Shaping a nanobody against a gammaproteobacterial RNA-binding protein

The target was an RNA-binding protein from Gammaproteobacteria, or possibly one domain of it. Its binding site combined part of a helix, the adjoining loop and neighbouring strands.

Target sequence: MKRHHLKIKPDYLKAILDGDKTFEIRKNDRDFQVGDRVHLYDGERYLIIRIKYITDFAQQEGYVVFSFDWIHGGVL

Starting nanobody (VHH, 114 residues): QVQLVESGGGLVQAEGSLRLSCLVSGDSGGFNLRGWYRQAPGKQREFVARISMTDSIKYADSVRGRFTISKDNSKKTLYLQMGSLQPEDTAVYYCRLEGSGDYWGQGTQVTVSS

Modelled complex:
């Protein structure tokens, strides 16, 4: 199990926190795996998630889409 | 641990109004979506309304324009203002916190007589 630290645009994190966005699309330069933790930070807020499902279907080469469960979040 | 306690239910005439409250106690551990659900006799529990930590609000179509969800963070309370009540709104109403955990209240009965 790996831990990844990713920057995320504030509007994208807001959409996640609002329950509208339940996925991330990322360049897979970090070998994302199911069960990995991801720390998303937008400069003000953070959310820690765990990758639940991941696929590269219909994505540009080198990109994946993954869904996740929430673990913990806060406002700095 | 987190506890949710609903109040404000009761018997009301059709076209009447009620205000439900949900007091959140304990440590929720982070960000949560706050919402109201309801269950009528013999039916599945259904979504009514939710509000995010950033004040984004969603309603079920059946209550849009009649119900208003709100929160007061200083009082750790979630509200549901119910107007233009109809007999079809009769149900047990539940408060829910979801996100970094999933918590339900015990429910409060709302009965709308014709």
């Amino acid at each position: 199990m790996k831990r990844h630290h990713l920057k995320i645009k504030p509007d994208y994190l807001k959409a996640i926190l609002d329950g509208d966005k339940t996925f991330e699309i990322r360049k897979n330069d970090r070998d994302f795996q199911v069960g990995d933790r991801v720390h998303l930070y937008d400069g003000e807020r953070y959310l820690i998630i765990r990758i639940k499902y991941i696929t590269d279907f219909a994505q540009q080469e080198g990109y994946v889409v993954f869904s996740f469960d929430w673990i913990h979040g806060g406002v700095l | 641990q987190v506890q949710l306690v609903e109040s404000g239910g009761g018997l009301v005439q059709a076209e009447g109004s009620l205000r439900l409250s949900c007091l959140v106690s304990g440590d929720s551990g982070g960000f949560n979506l706050r919402g109201w659900y309801r269950q009528a006799p013999g039916k599945q529990r259904e979504f009514v309304a939710r509000i995010s930590m950033t004040d984004s609000i969603k309603y079920a179509d059946s209550v849009r324009g009649r119900f208003t969800i709100s929160k007061d963070n200083s009082k750790k309370t979630l509200y549901l203002q119910m107007g233009s009540l109809q007999p079809e709104d009769t149900a047990v109403y539940y408060c829910r916190l979801e996100g970094s955990g999933d918590y339900w209240g015990q429910g409060t009965q709302v009965t709308v007589s014709s």

Residues are numbered sequentially along each chain, not by an antibody scheme. On the target, the helix supplied K14, L17 and D18, the loop G19 and D20, and the strands R45, L47 and W70 through V75. The nanobody's CDR1 lay mainly against L17, D18 and H72 to G74, and its CDR2 against K14, D18 and D20. All structures and binding outcomes here were computed, and none was measured. Each round altered the parent sequence, meaning the best design up to that point.

Round 1 tested T54→E in CDR2, and the variant was predicted to bind about as well as the parent. Threonine had rested against target K14 and hydrogen-bonded to D18, whereas glutamate formed a salt bridge with target R45. One polar interaction may simply have paid for the other. The change was not kept.

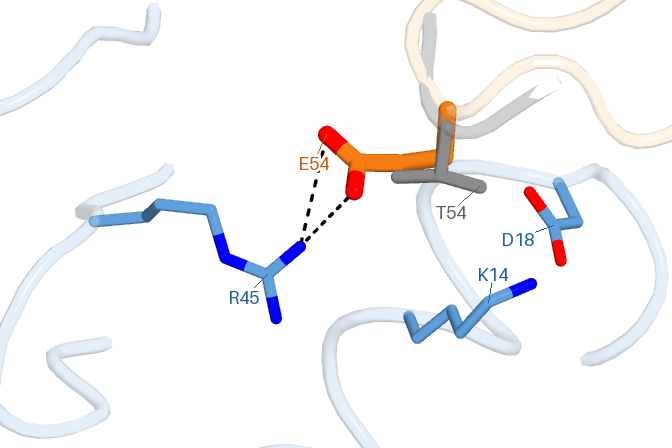
T54→E near target K14, D18 and R45, with the old side chain in gray, the new one in orange and target residues in blue. Dashes in these pictures mark polar contacts in a single prediction; the text counts only contacts that most of the models share.

In round 2, S52→I/K58→N in CDR2 was expected to make the nanobody bind less strongly. S52 had hydrogen-bonded to target D18, and K58 had formed a salt bridge with D20. The variant could not be placed reliably, but isoleucine lacks a hydroxyl and asparagine a charge, so either loss could have mattered. The pair was discarded.

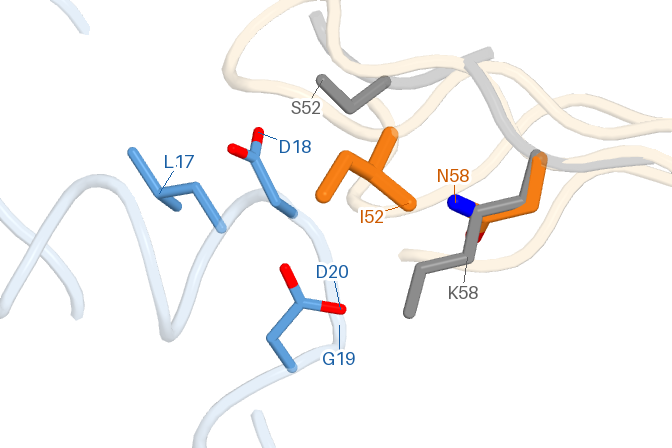
S52→I/K58→N laid onto the parent's pose, near target L17, D18, G19 and D20.

With S56→D in CDR2, round 3 gave a nanobody predicted to outbind the parent. Aspartate lay against target D18, as serine had, but brought a negative charge close to both D18 and D20. Like charges normally repel, so the contacts did not explain the gain. D56 entered the parent sequence.

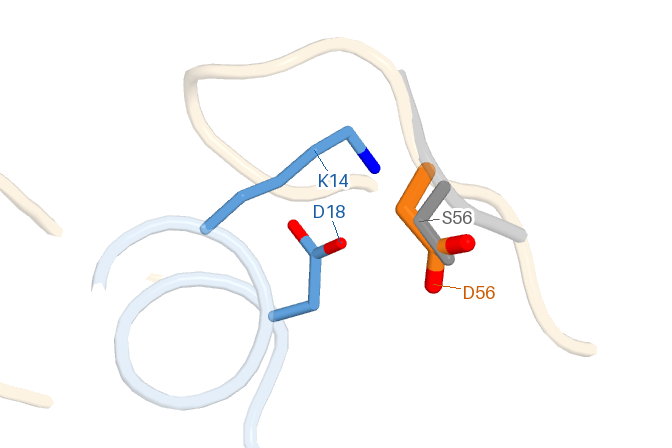
S56→D beside target K14 and D18.

Following G99→Y in CDR3, in round 4, predicted binding was less tight. Glycine had only grazed target W70. Tyrosine lay across W70, I71 and H72 and hydrogen-bonded to the backbone of I71, H72 and G73. These added contacts left the decline unexplained, a reminder that a larger interface need not be a better one. G99 was retained.

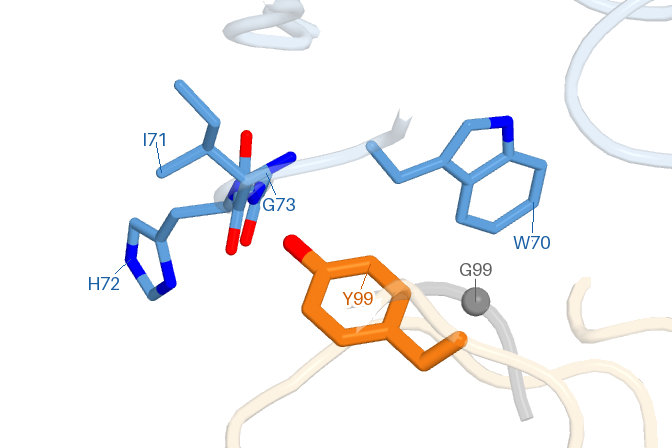
G99→Y beside target W70, I71, H72 and G73.

Round 5 introduced F31→A in CDR1, and the modelled interaction benefited greatly. Phenylalanine had contacted target L17, W70, G73 and G74. Alanine kept W70 and G73 and gained a backbone-to-backbone hydrogen bond with G73. Removing the ring probably let the two main chains approach, which is easier opposite a glycine because it has no side chain in the way. A31 was carried forward.

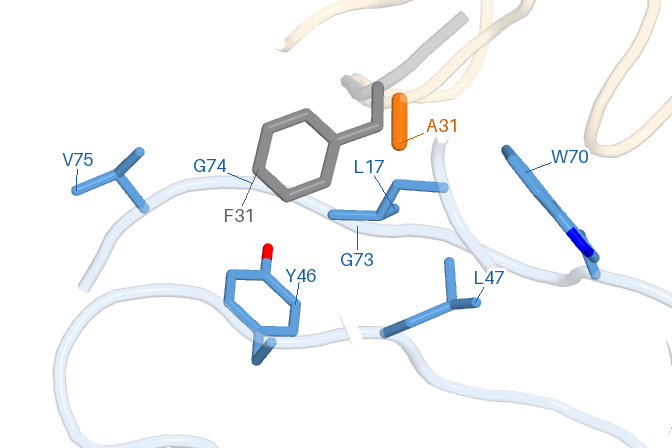
F31→A among target L17, L47, W70, G73 and G74.

With G99→D/S100→N in CDR3, in round 6, the target was predicted to be held far more weakly. Both original residues had brushed target W70, and S100 also I71. No dependable binding mode emerged. Polar groups may have been poorly accommodated beside these hydrophobic residues, but the two effects could not be separated. Neither change was kept.

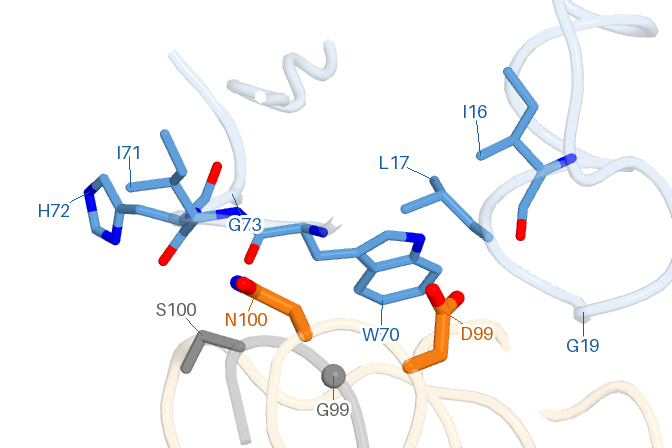
G99→D/S100→N laid onto the parent's pose, near target W70, I71, H72 and G73.

The round 7 variant, N32→L/T54→G, was predicted to bind far worse. N32 in CDR1 had made only slight contact with target W70, while T54 in this parent lay against K14 and L17 and hydrogen-bonded to D18. The variant's placement was uncertain. Glycine could not supply threonine's side-chain contacts, although the leucine may also have contributed. The parent stood.

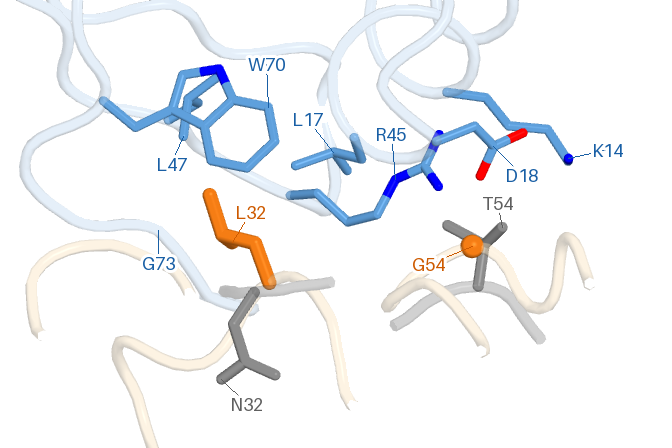
N32→L/T54→G near target K14, L17, D18 and W70.

In round 8, G30→Q/G99→K was expected to make the nanobody bind more strongly. Q30 in CDR1 settled against target G74, where glycine had only skimmed H72 and G73. K99 in CDR3 turned a glancing contact with W70 into a fuller one, plausibly because lysine's hydrocarbon stem suits an aromatic ring. Neither change was tested alone, so the credit belonged to the pair, and both joined the parent sequence.

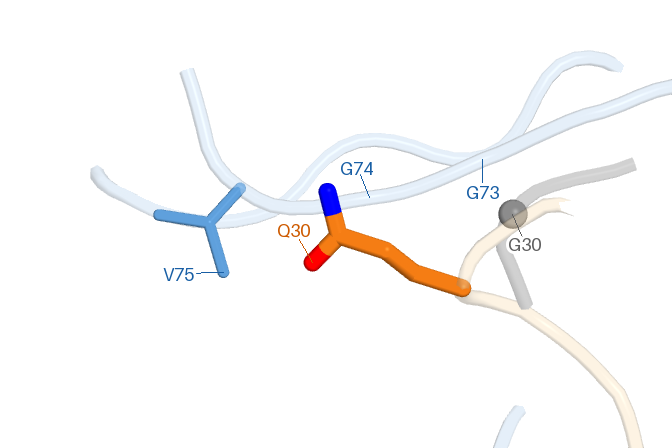
G30→Q beside target G73, G74 and V75.

With R50→H in CDR2, the round 9 nanobody was predicted to fall far short of the parent. Arginine had only lightly touched target D18, G19 and D20, yet the histidine variant had no well-defined position on the target. Arginine's long, positive side chain may have complemented this acidic patch in a way that shorter, mostly neutral histidine could not. R50 stayed.

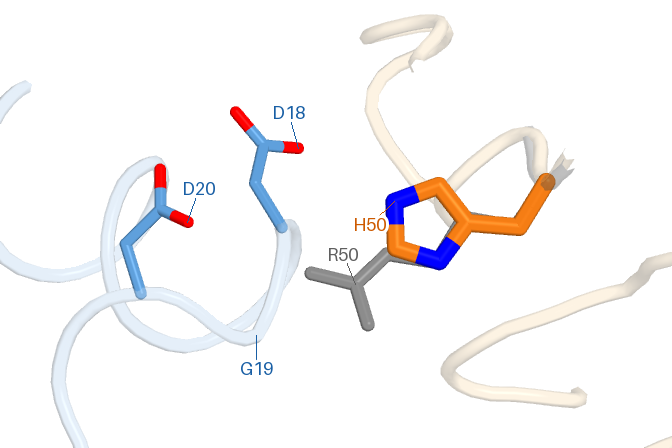
R50→H laid onto the parent's pose, near target D18, G19 and D20.

Following T54→Y in round 10, computed binding was much less tight. Threonine had fitted against target K14, L17 and D18, and no reliable complex was found with tyrosine. Since flexible glutamate had been tolerated in an earlier parent, the trouble was perhaps a bulky, rigid ring so close to the helix. The change was dropped.

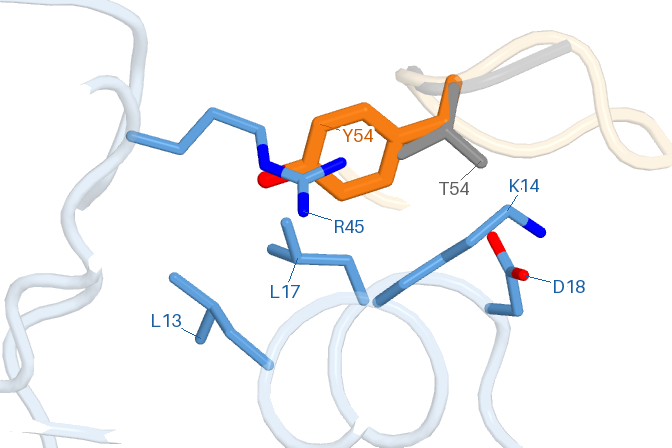
T54→Y laid onto the parent's pose, near target K14, L17, D18 and R45.

Round 11 tested S52→D/K58→S, and the predicted interaction suffered severely. As in round 2, the partners of target D18 and D20 were replaced together, and the binding mode became uncertain. Exchanging a hydrogen-bond donor for an acid while removing a positive charge probably suited these aspartates poorly, though neither change could be blamed alone. Both were discarded.

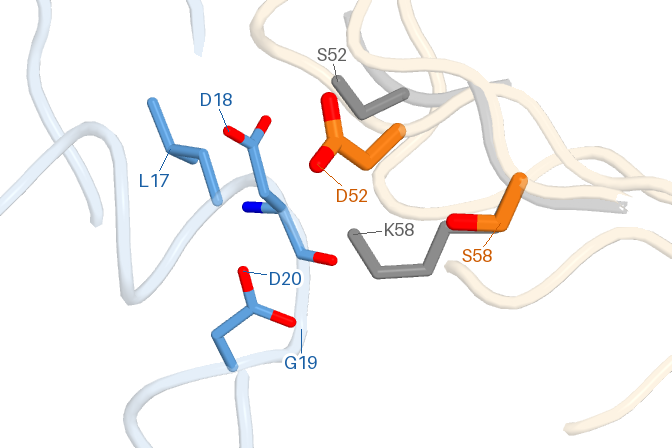
S52→D/K58→S laid onto the parent's pose, near target L17, D18, G19 and D20.

With A31→F in round 12, the target was expected to be held more weakly. The restored ring reached target L17 and G74, and nanobody S100 gained a hydrogen bond to the I71 backbone. However, position 31 lost its W70 contact and its backbone bond to G73, and nanobody Q30 and M53 both left G74. This supported the reading of round 5, and alanine remained.

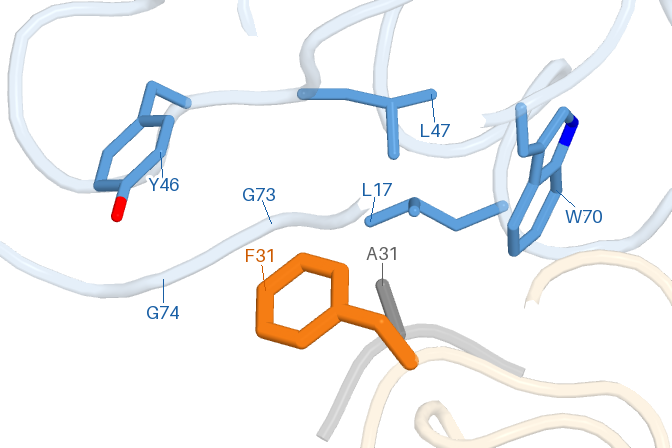
A31→F among target L17, L47, W70, G73 and G74.

The round 13 variant, L33→V in CDR1, was predicted to bind far worse. Leucine had pressed against target D18, whereas valine only grazed L17 and W70. A new salt bridge between nanobody R50 and target D20 did not compensate. Both side chains are hydrophobic, so leucine's longer reach was probably what mattered, and it was retained.

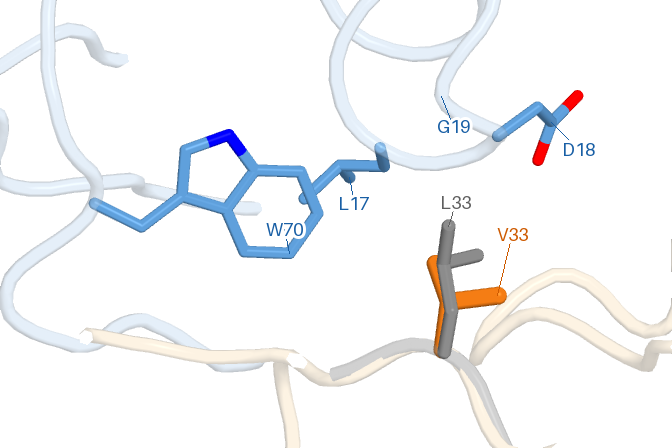
L33→V near target L17, D18, G19 and W70.

In round 14, G29→F in CDR1 was expected to make the nanobody bind less strongly. Neither residue made a lasting contact with the target in this background. Nanobody S100 gained a hydrogen bond to the target's I71 backbone, but A31 lost both its W70 contact and its bond to G73. The effect thus seemed indirect, with glycine perhaps permitting the loop shape that positioned A31. G29 was kept.

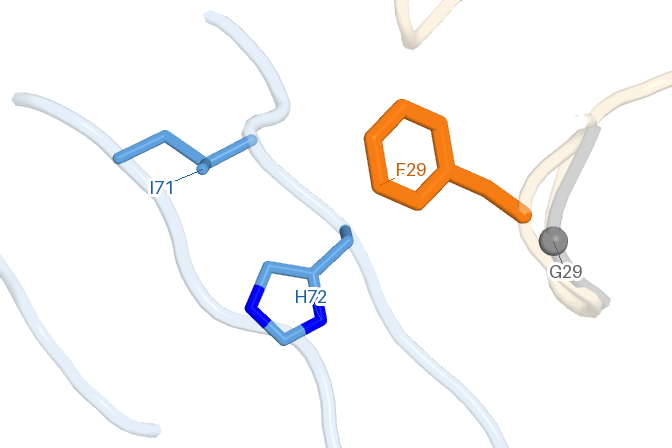
G29→F near target I71 and H72.

With Q30→W/A31→N in CDR1, the round 15 nanobody was predicted to underperform the parent by a wide margin. Tryptophan added target V75 to the G74 contact, but asparagine touched only G73, without alanine's backbone bond or W70 contact. In CDR2, M53 lost target G74 and T54 lost L17. Either larger residue may have unsettled the fit, and the pair was rejected.

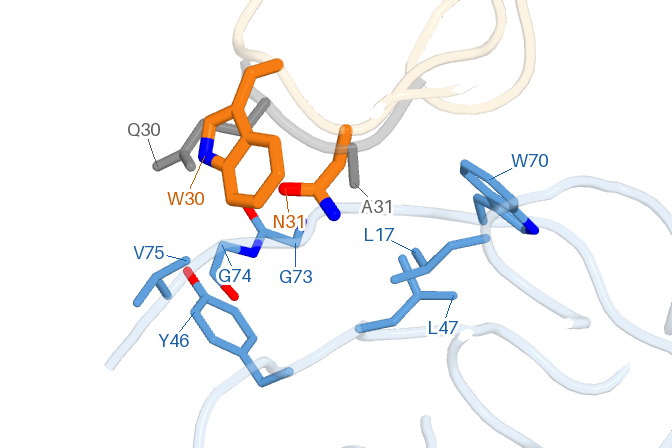
Q30→W/A31→N near target L17, W70, G73, G74 and V75.

Following A31→L in round 16, predicted binding was far less tight. Leucine still met target W70 and G73, and nanobody R50 gained a salt bridge with D20, but the backbone bond to G73 disappeared, as did the contacts of Q30 and M53 with G74. Every larger residue tried at position 31 lacked that bond, suggesting that close approach mattered more than hydrophobic bulk. The change was not adopted.

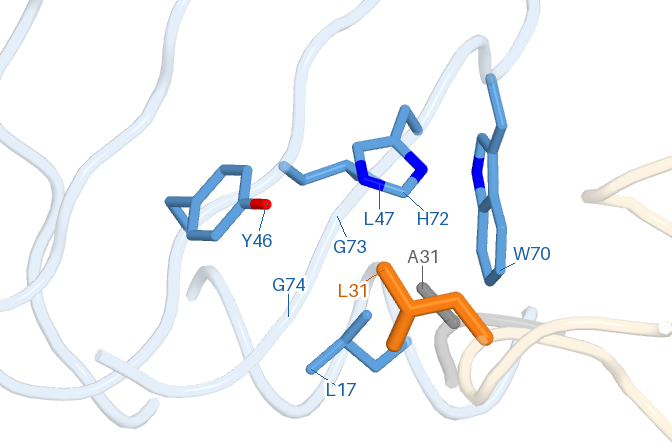
A31→L among target L17, L47, W70, G73 and G74.

The best design overall was therefore the round 8 sequence, carrying G30→Q/F31→A/S56→D/G99→K. It was predicted to bind far better than the starting nanobody, with a confidently modelled interface.

Final sequence: QVQLVESGGGLVQAEGSLRLSCLVSGDSGQANLRGWYRQAPGKQREFVARISMTDDIKYADSVRGRFTISKDNSKKTLYLQMGSLQPEDTAVYYCRLEKSGDYWGQGTQVTVSS

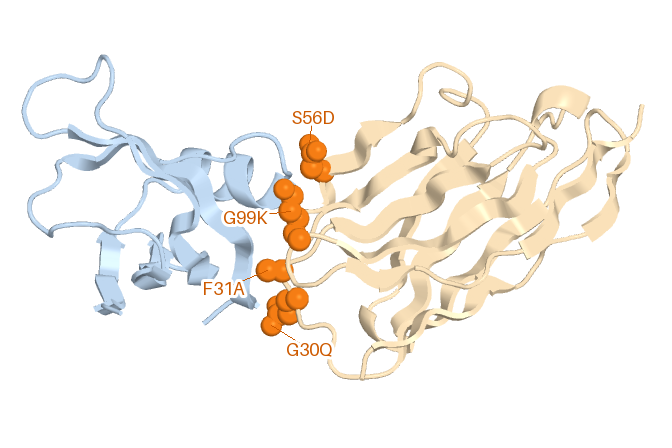
The final complex, with the target in pale blue, the nanobody in pale orange and side chains that differ from the start as orange spheres.

Along the target's W70 to G74 strand, the predictions favored a close fit: a small alanine at nanobody position 31, whose backbone could bond to G73, and a flexible glycine at 29. The long, polar pair Q30 and K99 flanked this contact at G74 and W70, while M53 bridged L17 and G74.

At the target's helix and acidic loop, they favored leucine's reach at nanobody position 33, hydroxyl groups at 52 and 54 for D18, and positive side chains at 50 and 58 near D20, although 52 and 58 were only tested together. Glutamate was tolerated at 54, and aspartate was preferred to serine at 56 despite the neighbouring acids. The predictions argued against residues larger than alanine at 31, aromatic rings at 29, 54 or 99, and shorter side chains at 33 or 50. Extra contacts did not make up for losing the backbone bond to target G73.